Interviewer: The target is a bacterial 2-amino-4-hydroxy-6-hydroxymethyldihydropteridine diphosphokinase: MFILSPKEGEGREGTVAIVYLGIGTNLGRRRKNIETALRLLKRKKIKINQVSFFFKTRPEEGVKGSYFLNGVAEIETELPPQKLLKFLKETEERLGRKINHKRKEPRTIDLDILFYNSLILNEPDLIIPHPGFNKRKFVLRPLNEIAPSFKDPVTRKKIETLFKENCSARL

The starting design is a 73-residue minibinder: QRPFTYEDMPRYPEWDSLFERMRRIVREASQGESPEIIREKTREAEEIRAALPTEGLPPEIHENLNTLLVILN

Predicted structure:
């Protein structure tokens, strides 16, 4: 028997990671979609430490559908980043996300990895930290609600600092 | 009728404080190592929710508190 060491940036199986997930939904029974997604995480033995307030938000320009509900969850998992991504995609499919739809179609649920510990990962199918987290109020504001002191490993700034810098401007 | 948003929360500081307390309770329950602690935190959360007024509260407040309680169950 040998011990496998993960590559830098992938995390290690059996080690608990603190992960921040972006959660969004703009199709069907939005609150129910969020609750179902949270229950599926729990069944996978993922601890949910807290969730932000979920607010109605406008879709990005050109995105079809009415409003989103958006929020952020802090979770703990032993899943490595790629296995976590796979599980999140399976959860989206279970709730009816269309796999090959064009960007900007309505979605039953989006589950995005915003941060995985302090990892910086840049792979074709997975970029951590999520590249859009600090450019979108619907991500940064709920992230600031639950994790104001968390440091972005790329900028080394706390979320609360990024929030003040990026959300004080009028949109 | 516009949706209740983050910009509305400063008008209701008592609800922001309530939601913060509920998040702390949920965090403590998720990190608890004994069933007794989890039951105590779950009971505390239900008591706070049960004490809320049934009228005059934006539905988003009730909906978000219910979402937090999903985590406890």
């Amino acid at each position: 028997m040998f011990i496998l060491s993960p590559k830098e940036g992938e995390g290690r199986e059996g080690t608990v990671a603190i992960v921040y997930l972006g959660i969004g939904t703009n199709l069907g029974r939005r609150r129910k979609n969020i609750e179902t997604a949270l229950r599926l995480l729990k069944r996978k033995k993922i601890k949910i430490n807290q969730v932000s307030f979920f607010f109605k938000t406008r879709p990005e320009e050109g995105v079809k559908g009415s409003y989103f509900l958006n929020g952020v969850a802090e979770i703990e998992t032993e899943l490595p980043p790629q296995k976590l991504l796979k599980f999140l995609k399976e959860t989206e499919e279970r709730l009816g996300r269309k796999i090959n739809h064009k960007r900007k179609e309505p979605r039953t649920i989006d589950l995005d990895i915003l941060f995985y510990n302090s990892l910086i990962l840049n792979e074709p199918d997975l970029i951590i930290p999520h590249p859009g987290f600090n450019k979108r109020k619907f991500v940064l504001r709920p992230l600031n609600e639950i994790a104001p002191s968390f440091k972005d490993p790329v900028t080394r700034k706390k979320i609360e600092t990024l929030f003040k810098e990026n959300c004080s401007a009028r949109l | 009728q516009r949706p209740f948003t983050y910009e509305d929360m400063p008008r209701y500081p008592e609800w922001d404080s309530l939601f913060e307390r509920m998040r702390r309770i949920v965090r403590e329950a998720s990190q608890g190592e004994s069933p007794e602690i989890i039951r105590e935190k779950t009971r505390e959360a239900e008591e706070i929710r049960a004490a809320l007024p049934t009228e005059g509260l934006p539905p988003e407040i009730h909906e978000n508190l219910n979402t937090l309680l999903v985590i406890l169950n």

Where do they meet?

Designer: The binder covers target residues Ile48 to Lys56, including the aromatic Phe53, Phe54 and Phe55. Its fourth helix also meets the target helix running from Arg31 to Lys42, while its first two reach target Arg141 and Glu145. All structures and binding effects here are computed predictions, not measurements.

Interviewer: The first trial gives the binder methionine in place of Ile61, threonine in place of Asn64 and tyrosine in place of Val70. What happens?

Designer: It is expected to be a far weaker binder than the start, which remains the incumbent, our best so far. Ile61 and Asn64 originally touch target Phe53, and Asn64 hydrogen-bonds to target Arg31 and the Phe54 backbone. The variant cannot be placed reliably, so its contacts are unknown.

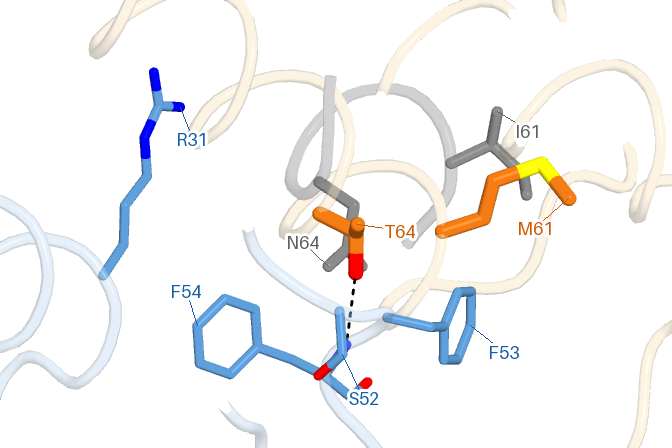
Threonine in place of Asn64 and methionine in place of Ile61 near target Phe53 and Phe54, with old side chains gray, new ones orange and target residues blue. Dashes in these pictures mark polar contacts in a single prediction; the description keeps to bonds found in a majority of the models.

Interviewer: What about aspartate in place of Tyr6, leucine in place of Val26 and aspartate in place of Leu68?

Designer: A far weaker binder is expected, again with no dependable pose. Tyr6 hydrogen-bonds to target Glu145 and the Phe53 backbone, and Leu68 rests on target Val51. Short, charged aspartates probably suit neither setting.

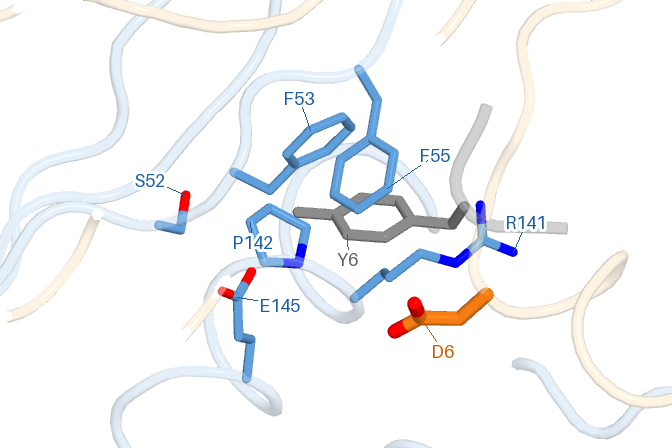
Aspartate in place of Tyr6, near target Phe53, Phe55, Arg141 and Glu145.

Interviewer: And leucine in place of Glu7, with phenylalanine in place of both Leu68 and Leu72?

Designer: Predicted binding is about level, so the incumbent stays. The pose shifts and Glu7's salt bridge to target Arg141 disappears, while Phe68 keeps target Val51 and adds Ser52. Position 68 seems to tolerate a larger hydrophobic group.

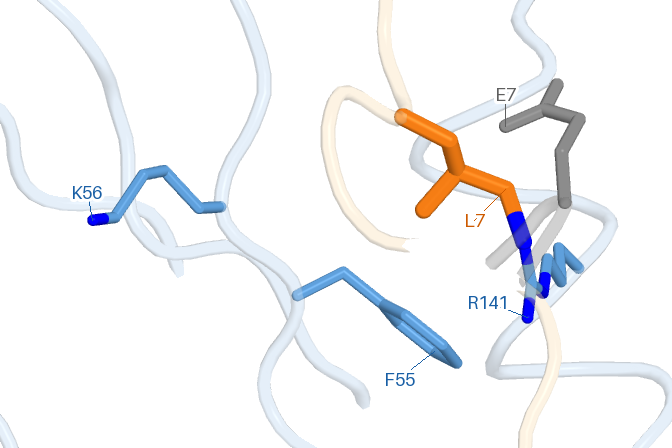
Leucine in place of Glu7 near target Arg141, with the old binder laid onto the new pose.

Interviewer: What comes of proline in place of Arg23 and glutamate in place of Leu68?

Designer: This is expected to be a much weaker binder, and its placement is uncertain. Proline cannot replace Arg23's salt bridge to target Glu145 and may disrupt the second helix. Glutamate puts charge where leucine meets nonpolar target Val51.

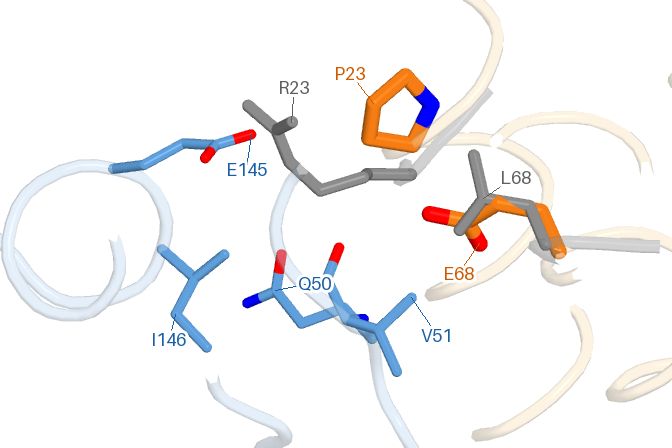
Proline in place of Arg23 and glutamate in place of Leu68, laid onto the earlier pose near target Val51 and Glu145.

Interviewer: How about serine in place of Glu63 and leucine in place of Val70?

Designer: Expected binding is essentially unchanged, and neither edit is kept. Ser63 touches target Arg31 without the former salt bridge, while Leu70 adds target Leu38 to valine's contacts. The changes may offset each other, or both may matter little.

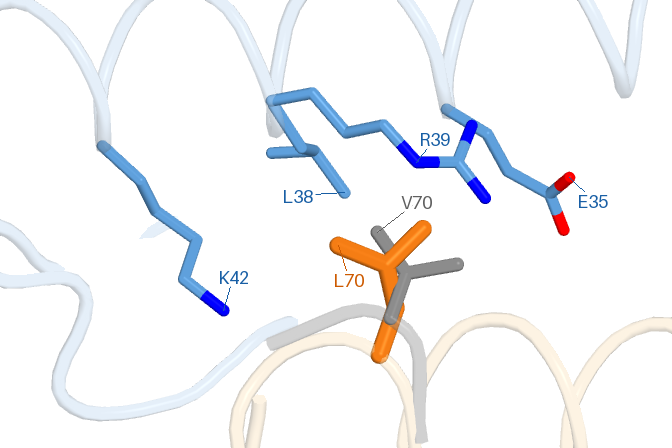
Leucine in place of Val70, near target Glu35, Leu38, Arg39 and Lys42.

Interviewer: And isoleucine in place of Arg23 with histidine in place of Asn64?

Designer: That pair is expected to make a far weaker binder. Ile23 still touches target Gln50 but lacks the Glu145 salt bridge. His64 stays against target Phe53 but loses the hydrogen bonds to Arg31 and the Phe54 backbone. Packing alone apparently cannot replace these polar links.

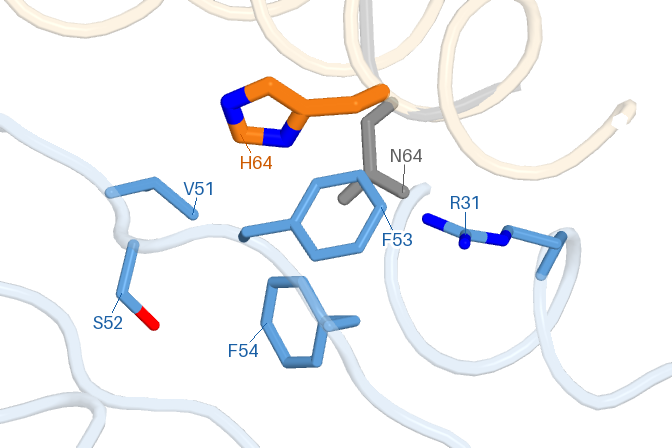
Histidine in place of Asn64, near target Arg31, Phe53 and Phe54.

Interviewer: What of isoleucine in place of Met9 and serine in place of Asn64?

Designer: A weaker binder is expected. In a shifted pose, Ile9 keeps target Phe55 but loses Phe53. Ser64 loses target Arg31 yet retains the bond to the Phe54 backbone, which may explain why the setback is smaller than with histidine.

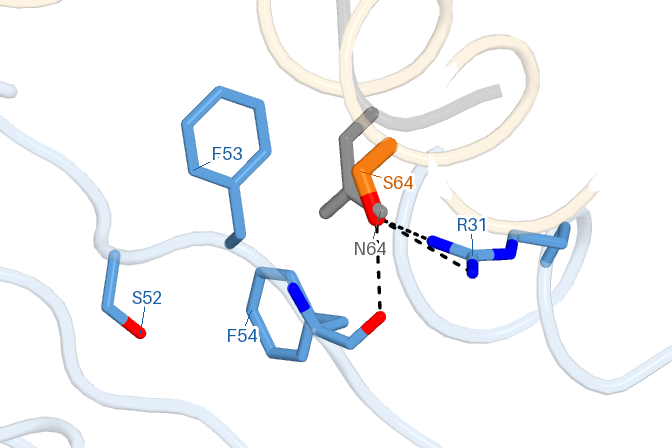
Serine in place of Asn64, near target Arg31, Phe53 and Phe54.

Interviewer: Next come isoleucine in place of Val26, phenylalanine in place of Thr67 and glutamine in place of Asn73. How do they fare?

Designer: The variant is expected to be a stronger binder and becomes the incumbent, carrying all three edits. Thr67 touches only target Phe54, whereas Phe67 also reaches Arg31, Ile34, Glu35 and Leu38 on the target helix. Positions 26 and 73 only graze the target, before and after. The ring plausibly helps by filling space between helix and loop, though the pose also shifts and no edit is isolated.

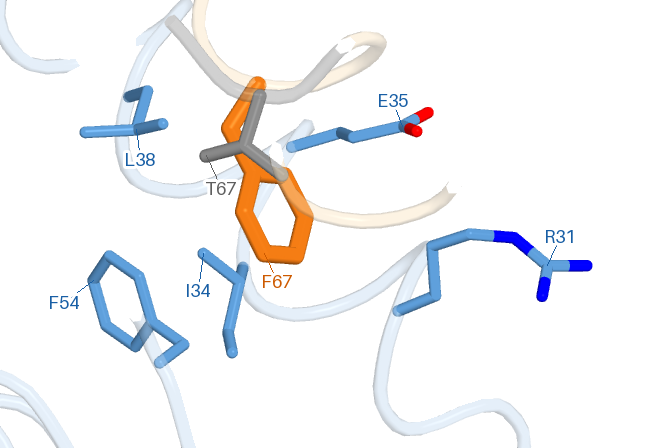
Phenylalanine in place of Thr67, near target Arg31, Ile34, Glu35, Leu38 and Phe54.

Interviewer: What about valine in place of Ile61 and serine in place of Phe67?

Designer: Against the new incumbent, this is expected to be a weaker binder. Ser67 trades the ring's broad packing for a hydrogen bond to target Glu35, and the shorter Val61 scarcely reaches target Phe53. Both losses of nonpolar contact could contribute.

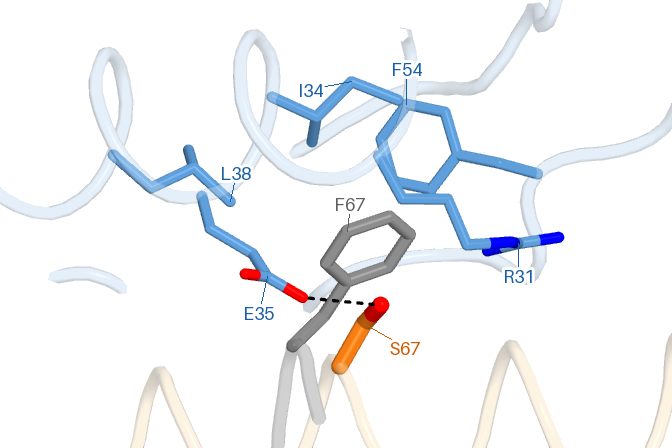
Serine in place of Phe67, near target Ile34, Glu35 and Phe54.

Interviewer: And phenylalanine in place of Arg2 with methionine in place of Asn64?

Designer: The prediction is a far weaker binder. Phe2 finds target Phe138, where arginine has no steady partner. Met64, however, touches only target Ser52, giving up Phe53 and the Phe54 backbone bond, which again looks important.

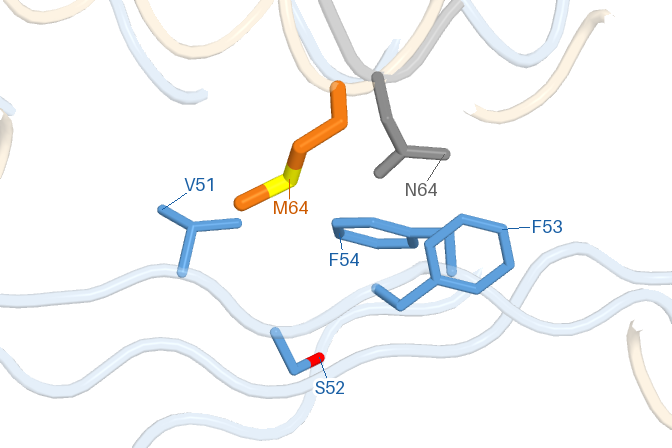
Methionine in place of Asn64, near target Ser52, Phe53 and Phe54.

Interviewer: What follows from leucine in place of Met9 and aspartate in place of Asn66?

Designer: A stronger binder is expected, and both edits join the incumbent. Met9 by now lies against target Thr57, Phe138 and Arg141; Leu9 instead settles on target Phe53, as does binder Tyr6 in the shifted pose. Position 66 remains marginal. Closer packing around that target ring may help, but the edits cannot be separated.

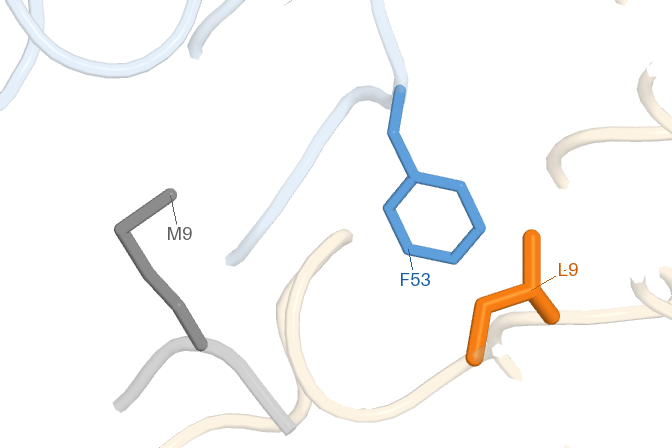
Leucine in place of Met9 near target Phe53, with the old binder laid onto the new pose.

Interviewer: How about lysine in place of Pro10, leucine in place of Ile25 and glutamate in place of Pro35?

Designer: Together they are expected to give a much weaker binder. None of these positions steadily touches the target, before or after, so direct contacts don't explain it. Replacing the prolines might alter the binder's shape.

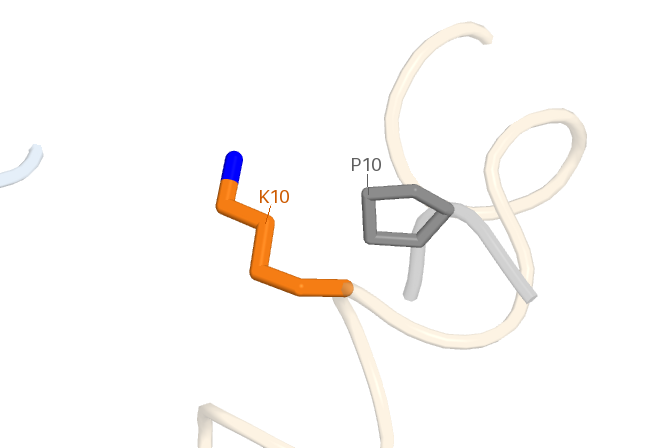
Lysine in place of Pro10, with no target residue close enough to draw.

Interviewer: And lysine in place of Glu46 with serine in place of Ala51?

Designer: This too is expected to be a far weaker binder. Both sit in the third helix without steady target contact in either version. Some contacts change elsewhere, but they offer no clear cause.

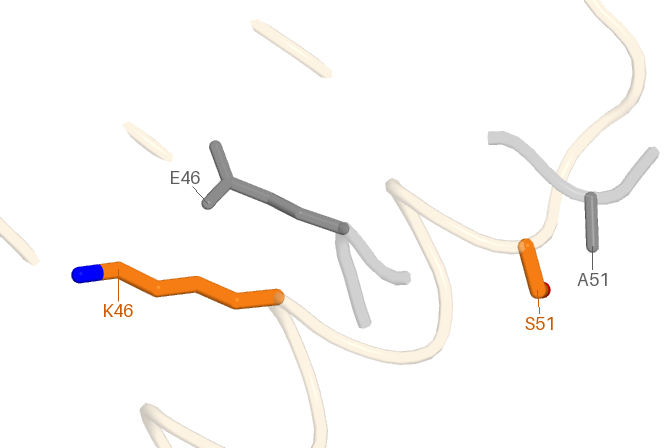
Lysine in place of Glu46 and serine in place of Ala51, with no target residue nearby.

Interviewer: What about aspartate in place of Glu63, with tryptophan in place of both Phe67 and Gln73?

Designer: A much weaker binder is expected. Yet Asp63 gains a salt bridge to target Arg31, Trp67 keeps phenylalanine's partners and bonds to that arginine's backbone, and Trp73's backbone bonds to target Lys42. These contacts don't explain the loss, though tryptophan may be too bulky.

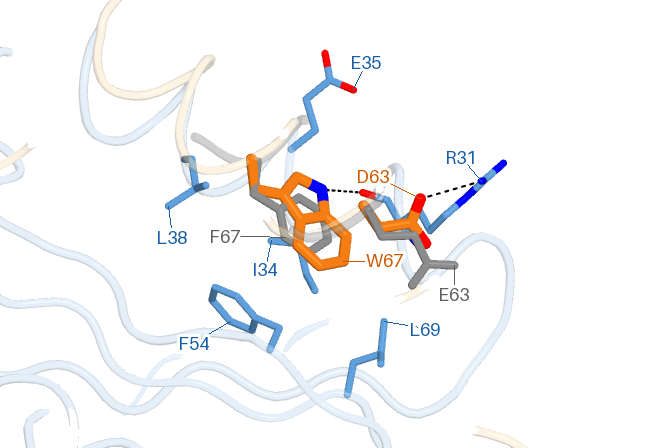
Tryptophan in place of Phe67 and aspartate in place of Glu63, near target Arg31, Ile34, Glu35 and Phe54.

Interviewer: And histidine in place of Arg23, proline in place of Arg27 and aspartate in place of Glu63?

Designer: The result is expected to be a far weaker binder. Asp63 again pairs with target Arg31, but the arginines' salt bridges to target Glu145 and Glu74 vanish as the pose shifts. His23 keeps a bond to the target's Val51 backbone, while Pro27 touches target Asn49 and may distort the second helix.

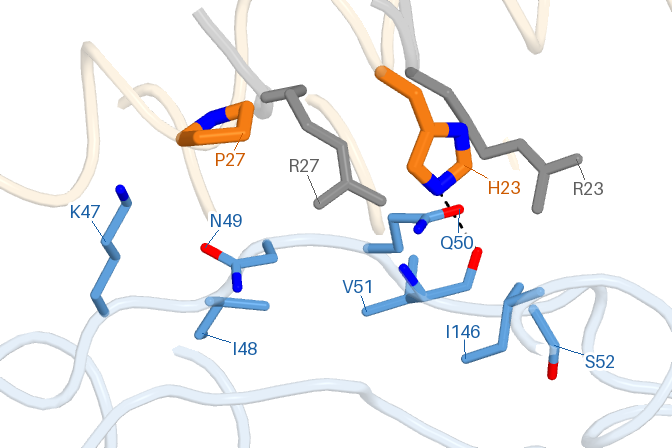
Histidine in place of Arg23 and proline in place of Arg27, near target Asn49, Gln50 and Val51.

Interviewer: Which design comes out best?

Designer: The incumbent, carrying Leu9, Ile26, Asp66, Phe67 and Gln73, is expected to be a far stronger binder than the start, with a confidently predicted interface: QRPFTYEDLPRYPEWDSLFERMRRIIREASQGESPEIIREKTREAEEIRAALPTEGLPPEIHENLDFLLVILQ

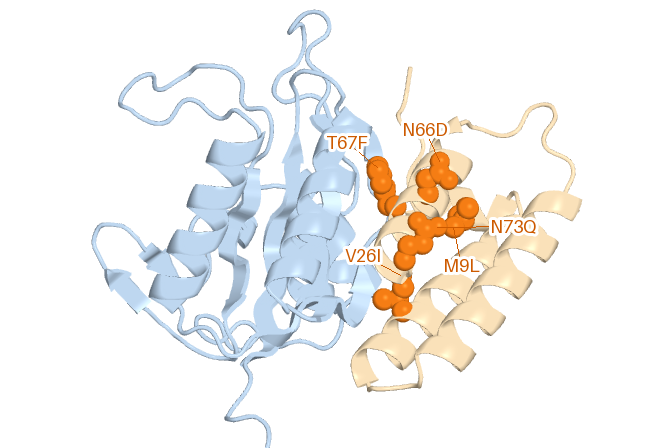
The final complex, with the target pale blue, the binder pale orange and side chains that differ from the start as orange spheres.

Interviewer: What does this target want from a binder?

Designer: The predictions favor hydrophobic cover for target Phe53, supplied by binder Phe4, Tyr6, Leu9 and Phe19. They favor phenylalanine at binder position 67, between target Phe54 and the neighboring helix, with binder Val70 and Ile71 farther along that helix. Polar anchors complete the interface: binder Asn64 bonds to the target's Phe54 backbone, and binder Arg23 and Arg27 pair with target Glu145 and Glu74.

Within the binder, they disfavor replacing Asn64 or Arg23, acidic residues at 6 or 68, serine or tryptophan at 67, and proline in the second helix. Even edits away from the interface can be costly. Since every trial combines edits, each preference remains an inference.